Stepwise changes to a nanobody against an NRDE family protein

The target is an NRDE family protein from Gammaproteobacteria.

Target sequence: MCLILFAHQVNNQYPLVVAANRDEFHQRPTDASHYWLEHPQVLAGRDRQAGGSWMGVNRSGHFAAVTNSRDPEQTKAAERSRGELVLGYLQGDLSAQQYLDQLSLRAGAYAGFNLLLGDREDLWYVSNSGPSSEQSPRRLTPGIYGLSNASLDTPWPKVQRGKQVMAELLQHPLDHSALATAVDSRQLASKNQLDLQAMNTEMDQLLSAQFIVGDTYGTRATTTCWQTSAGKFHWKERSFDARGDLIEVVEKEV

Starting nanobody (VHH), numbered sequentially along the chain: DVQLVESGGGLVQPGGSLRLSCAASGFTFSRYLMGWFRQAPGKEREFIGAIMPGGSSAFYAVSVKGRFTISRDNSKNTLYLQMNSLRPEDTAVYYCAALSLSEDDDPPKLYWGQGTLVTVSS

Predicted structure:
């Protein structure tokens, strides 16, 4: 997962609203969102190479998502895949707090990550990278947030645009097509925007768009999701080819 | 070990052309965002451009756009810089750079070559 825009408890009708893009090599084997045979309560896409997921929901009203967090100080291959963090929460019976308590004992086994865990009432954020004072789990207050491959609300151009669009969309009834516009920009950031945001390197400018088009690597899926006040999820995943053209749509209510 | 070795630098007249190569080894080349930087004497390192892992798109600094072309040959693990319409201000040491996009190659780190000198002078 490379970009997640989300609103927590901003609109009474929609306690959670999410728009997200997964960027990846096109040849990495992936299953579009489905109910998993071995975990029939879980709706998520599947990374067939690592076996986990980047984002999902379950029939108990839980939400989870993970992004890679770039950590330039990491010099060693991770022992475990970050995708298991999402599935582990969604398939189990632990509360977000209980899951995060157990995760704190093994967070060092993973490469840098940002993790979101939600239920009907709360949304939690944790990262295993950055200053140790910022790695404690946080119960998020009501608000509009953006997350890419740094920390929560790092003001990258793609995060800032998505938050602004999300704020405008929440003043109207939601639909999946409108919500997808929060993450649909293919425009690269200007040099001035990059300089102001202190991105890792100017080479990252090719990745500064919300939606990346490339022949071997790019945005493979856009997922829009919201939870109603009754706890039901509305979920739509659009899968894209190397040309950035829509090839598959999965739409579910959970 | 990651290695990036630039070649093709030299002396060229203003208005001339030169092609630089960067031979890569020690990693899966097709999984890397590749780029060129340069450093003129007494100046900070300057970004020239970068190219996507598949080679389908590239981005260029304003100072070289339209004059320089980045390409790659993933079958030969080689990055190229075609420099046309060279100017005296293009005189610099040119560096190849690599950045992983693979989820399996974490952490993402910029790897650097040793550089090749380009001198544009009459």
């Amino acid at each position: 997962m490379c970009l997640i825009l989300f609103a927590h408890q901003v609109n009474n009708q929609y306690p959670l609203v999410v728009a997200a893009n997964r960027d990846e090599f096109h040849q990495r084997p992936t299953d579009a969102s489905h109910y998993w045979l071995e975990h029939p309560q879980v709706l998520a896409g599947r990374d067939r190479q690592a076996g986990g997921s980047w984002m999902g929901v379950n029939r108990s009203g839980h939400f989870a998502a993970v992004t890679n967090s770039r950590d330039p100080e990491q010099t060693k291959a991770a022992e475990r895949s970050r995708g298991e963090l999402v599935l582990g929460y969604l398939q189990g019976d632990l509360s977000a707090q209980q899951y995060l308590d157990q995760l704190s004992l093994r967070a060092g086994a993973y490469a840098g990550f940002n993790l979101l865990l939600g239920d009907r009432e709360d949304l939690w954020y944790v990262s295993n990278s950055g200053p140790s004072s910022e790695q404690s789990p946080r119960r998020l207050t009501p608000g509009i947030y953006g997350l890419s491959n740094a920390s929560l609300d790092t003001p990258w151009p793609k995060v800032q645009r998505g938050k602004q669009v999300m704020a405008e969309l929440l003043q109207h009834p939601l639909d999946h097509s409108a919500l997808a516009t929060a993450v649909d920009s293919r425009q690269l950031a200007s040099k001035n925007q990059l300089d102001l945001q202190a991105m890792n390197t100017e080479m990252d400018q090719l990745l500064s768009a919300q939606f990346i088009v490339g022949d071997t690597y790019g945005t493979r899926a856009t997922t829009t999701c919201w939870q109603t006040s009754a706890g039901k999820f509305h979920w739509k995943e659009r899968s894209f080819d190397a040309r950035g053209d829509l090839i598959e749509v999965v739409e579910k209510e959970v | 070990d990651v290695q990036l070795v630039e070649s093709g630098g030299g002396l060229v007249q203003p208005g001339g052309s030169l092609r630089l190569s960067c031979a890569a080894s020690g990693f899966t080349f097709s999984r890397y965002l590749m780029g060129w930087f340069r450093q003129a004497p007494g100046k900070e390192r300057e970004f020239i451009g970068a190219i996507m892992p598949g080679g389908s798109s590239a981005f260029y600094a304003v100072s070289v756009k339209g004059r320089f072309t980045i390409s790659r040959d993933n079958s030969k693990n080689t990055l190229y810089l075609q420099m046309n319409s060279l100017r005296p201000e293009d005189t610099a040491v040119y560096y190849c750079a690599a950045l992983s996009l693979s989820e399996d190659d974490d952490p993402p780190k910029l790897y650097w070559g040793q550089g090749t000198l380009v001198t544009v002078s009459s």

All structures and binding effects here are computed estimates, still to be confirmed by experiment.

The first step is E103P, in the binder's CDR3 loop. The backbone of E103 hydrogen bonds to target R82, while its carboxylate lies close to the like charges of target E24 and D47. The calculation strongly disfavors the change, and the starting design remains the current lead. The variant cannot be placed reliably on the target, so there are no new contacts to read. Proline removes a charge, but it also restricts the backbone and lacks an amide hydrogen, which may cost the loop its binding shape.

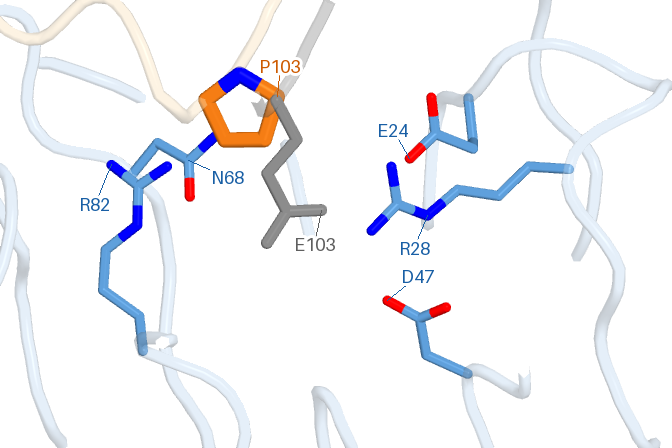
E103P laid onto the earlier design's pose, with the old side chain in gray, the new one in orange, and target E24, R28, D47, N68 and R82 in blue. These views use one predicted model apiece and draw its polar contacts as dashes; only those that persist from model to model count as bonds in the text.

Next comes L99R, also in CDR3. The leucine only grazes target R70, T201, M203 and D204. Predicted affinity increases, and the variant becomes the current lead. R99 forms a salt bridge with target D204, although it also brings a positive charge near target R70. The ion pair appears to outweigh that repulsion, putting a loosely engaged position to use.

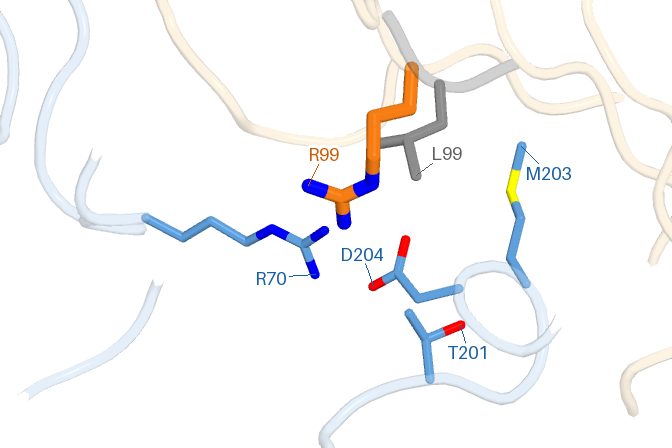
L99R with target R70, T201, M203 and D204.

M52W changes a CDR2 methionine that rests against target L206 and L207. The variant ranks higher and takes over as the current lead. W52 keeps both leucine contacts and extends to I212, G214 and D215 in a target loop. Nearby, binder G54 gives up its backbone hydrogen bond to target T216, and the backbones of binder G54, G55 and S56 now bond to target D215. The broad indole ring probably covers more of this largely nonpolar patch and helps settle CDR2 against the loop.

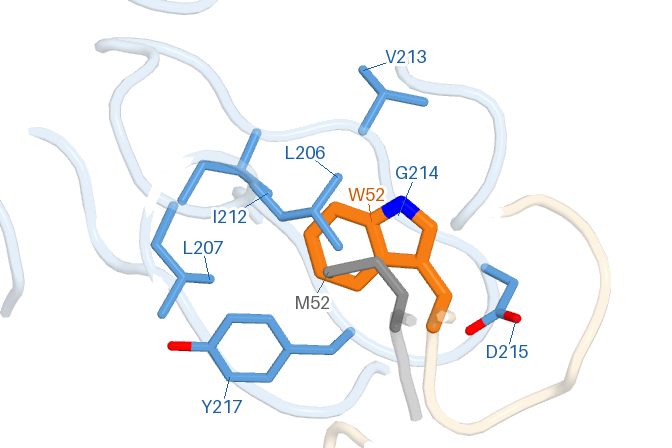
M52W with target L206, L207, I212, G214, D215 and Y217.

In CDR1, R31S replaces an arginine that leans on target F25 and sits near the positive charge of target R28. Predicted affinity is essentially unchanged, so R31 stays. The serine still touches target F25, and the close pairing of like charges is gone. Either the repulsion is mild, or relieving it is offset by losing the longer side chain.

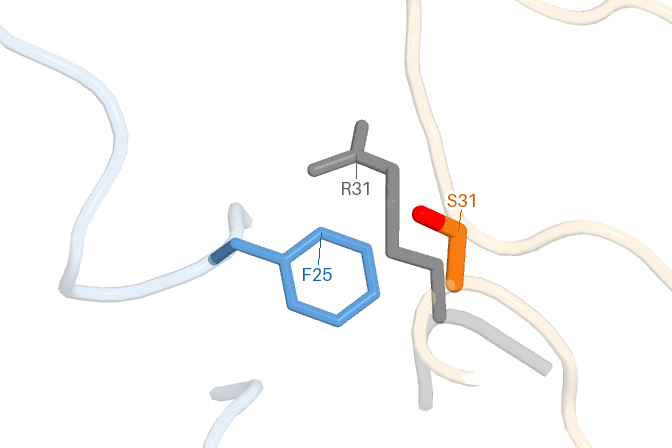
R31S beside target F25.

M34L alters another CDR1 residue, one with only glancing contact to target M203. The variant ranks level with the current lead and is not carried forward. Leucine is just as marginal against target M203, so exchanging these similar hydrophobic residues probably makes little difference to the surface the target meets.

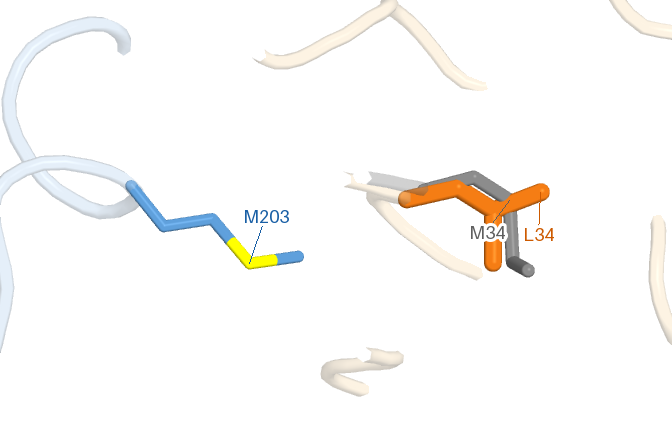
M34L beside target M203.

The next step is P53N in CDR2, where the proline ring lies against target F25. This change is disfavored by the calculation, and P53 is retained. N53 hydrogen bonds to target T216 but loses the F25 contact. In CDR3, binder D104 also loses its hydrogen bond to target Q49, and binder E103 is no longer close to target E24. The new polar bond seems a poor trade for proline's nonpolar contact and the rigidity it lends the loop.

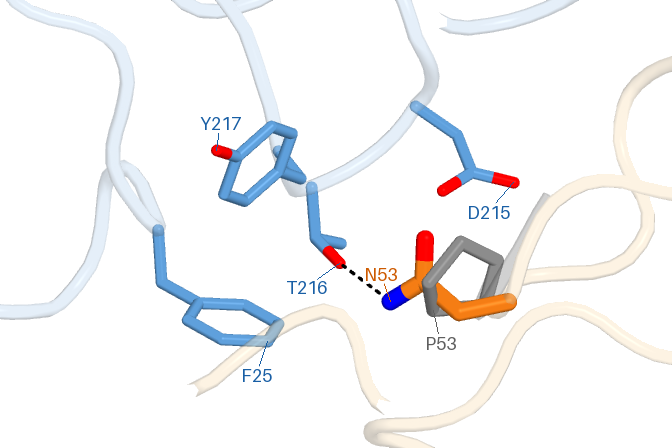
P53N with target F25, D215, T216 and Y217.

W52I changes the CDR2 tryptophan that spans target L206, L207, I212, G214 and D215. Predicted affinity decreases sharply, and the current lead keeps W52. Isoleucine reaches only target L206. The backbone bonds from binder G54, G55 and S56 to target D215 disappear, G54 returns to target T216, and binder A97 picks up a contact with target M203. Taken with the methionine result, this suggests that hydrophobicity alone is insufficient here. The site seems to reward the reach and flat face of tryptophan, which a short, branched side chain cannot supply.

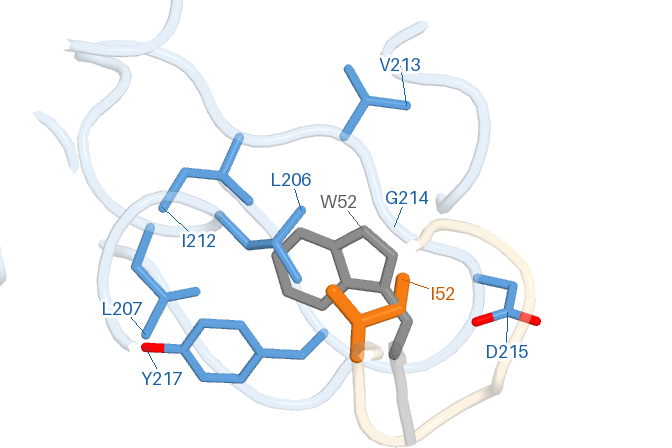
W52I with target L206, L207, I212, G214, D215 and Y217.

S102T adds a methyl group to a CDR3 serine that brushes target F25 and R28. The calculation has no clear preference, and S102 remains. Threonine makes no lasting contact with the target. Binder E103 is no longer close to target E24, while binder D104 loses its hydrogen bond to target Q49. These shifts may cancel, or each may matter little.

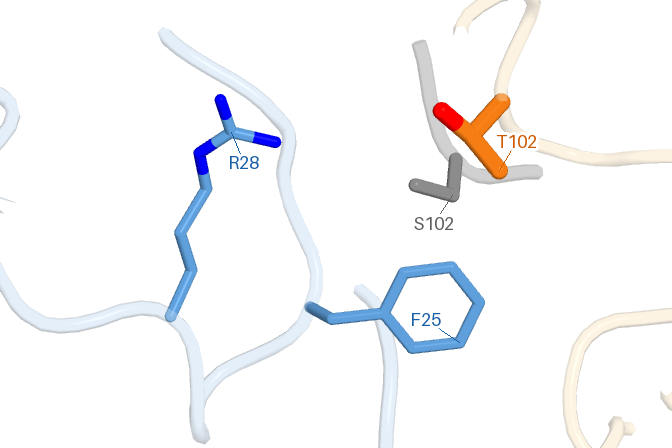
S102T with target F25 and R28.

F59W enlarges a CDR2 aromatic residue that sits against target Q205 and L206. Predicted affinity holds about steady, leaving the current lead as it is. W59 hydrogen bonds to the backbone of target E202 and contacts M203 and L206, but no longer Q205. The larger ring apparently rearranges the local contacts without a net benefit.

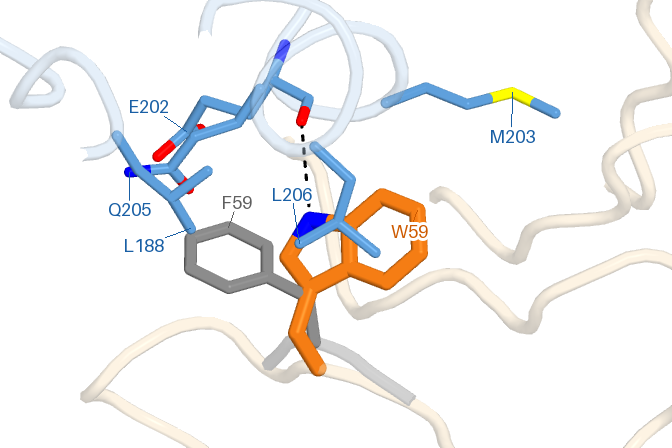
F59W with target L188, E202, M203, Q205 and L206.

Back in CDR1, L33F replaces a leucine in contact with target M203. The variant ranks far lower and is set aside. F33 touches both target M203 and L206, so the contacts alone do not explain the drop. One possibility is that the rigid ring crowds a space that leucine fits comfortably.

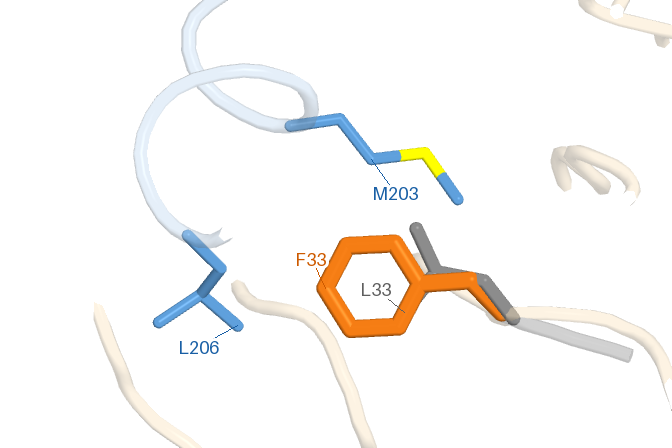
L33F with target M203 and L206.

R99W exchanges the CDR3 arginine that lies against target D204, forms a salt bridge with it, and sits near target R70. The change is heavily disfavored by the calculation, so R99 stays. No dependable bound arrangement emerges for this variant. Losing the salt bridge is probably only part of the cost, since the starting leucine also lacks it and still gives a defined interface. The bulky indole may also be hard to accommodate where a flexible arginine fits.

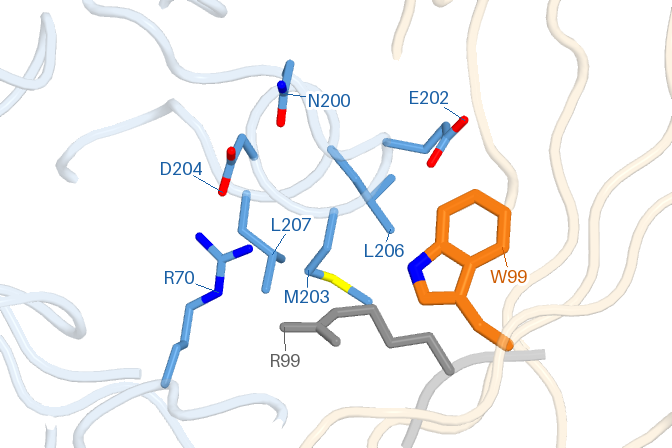
R99W with target R70, E202, M203, D204, L206 and L207.

D104K reverses a charge in CDR3, where the aspartate makes a salt bridge with target R28 and a hydrogen bond to target Q49. Predicted affinity decreases, and D104 is kept. The lysine finds other partners on the target, pairing with D23, touching N149 and hydrogen bonding to Y217, while binder R99 gains contact with target L207. These interactions apparently do not make up for the original ones. The R28 salt bridge is the likelier loss, because the Q49 bond also disappears in S102T without a clear penalty.

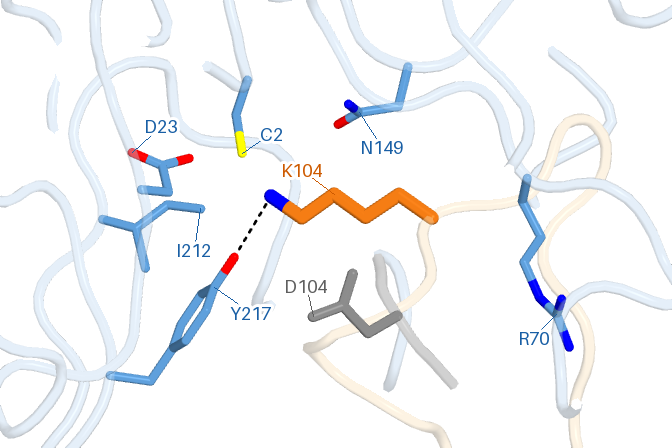
D104K, with the old binder laid onto the new pose, among target C2, D23, R70, N149, I212 and Y217.

F59G removes the CDR2 side chain that meets target Q205 and L206. The ranking is about the same, and the current lead retains F59. Glycine keeps only a faint contact with target L206. Since neither enlarging nor deleting the ring shifts the prediction appreciably, this side chain probably contributes little net binding energy despite lying in the interface.

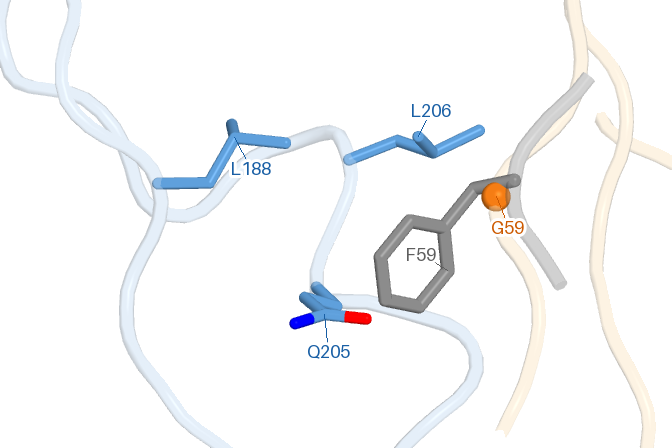
F59G with target L188, Q205 and L206.

K109Y changes a CDR3 lysine that has no persistent contact with the target. The calculation favors it, and the variant becomes the current lead. Y109 lies against target R70, and the backbones of binder S100 and S102 now hydrogen bond to that same arginine. Binder R99 gains contact with target L207, while binder L110 loses contact with target M203. An aromatic ring is generally a better neighbor for arginine than another positive charge, and here it may hold target R70 where the CDR3 backbone can engage it.

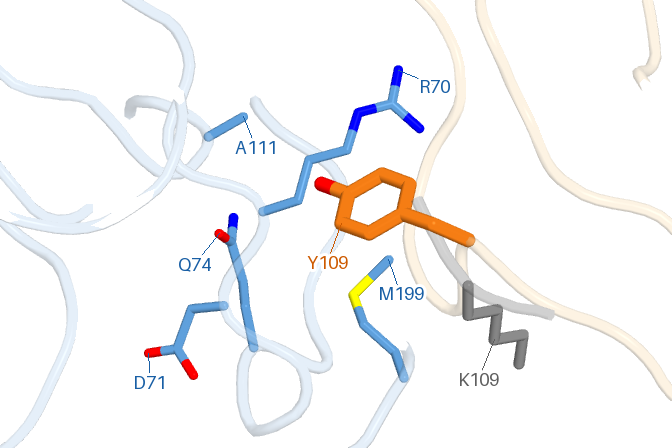
K109Y with target R70, D71, Q74, A111 and M199.

The best design overall carries M52W, L99R and K109Y. It ranks far higher than the starting nanobody, and its interface is predicted with confidence.

Final sequence: DVQLVESGGGLVQPGGSLRLSCAASGFTFSRYLMGWFRQAPGKEREFIGAIWPGGSSAFYAVSVKGRFTISRDNSKNTLYLQMNSLRPEDTAVYYCAARSLSEDDDPPYLYWGQGTLVTVSS

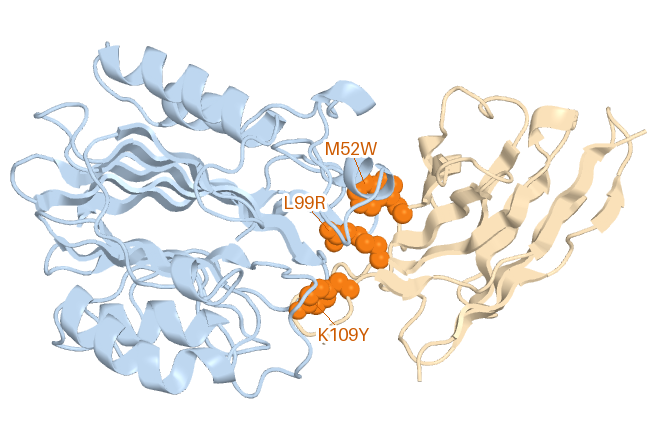
The whole final complex, with the target in pale blue, the binder in pale orange, and the side chains that differ from the start as orange spheres.

The predictions favor a binder that covers the target's hydrophobic helical residues M203, L206 and L207 and satisfies the charged groups around them. At binder position 52 they prefer tryptophan, which reaches from that helix to the target's I212 to D215 loop while the adjoining CDR2 backbone bonds to D215. At binder position 99 they prefer arginine, paired with target D204. At binder position 109 they prefer tyrosine to lysine, with the ring against target R70.

Among the binder's original residues, the calculation supports keeping leucine at 33 against target M203, proline at 53 against target F25, and aspartate at 104 opposite target R28. Binder F37 and F47 also cover target M203, and binder L101 meets target F25, L207 and Y217, though no step tests their importance. Binder positions 31, 34, 59 and 102 tolerate the substitutions tried, with no predicted gain.

The largest predicted losses come from aromatic bulk at binder positions 33 and 99, a short branched side chain at 52, and proline at 103. Asparagine at 53 and a positive charge at 104 are also disfavored, even though each finds new polar partners on the target.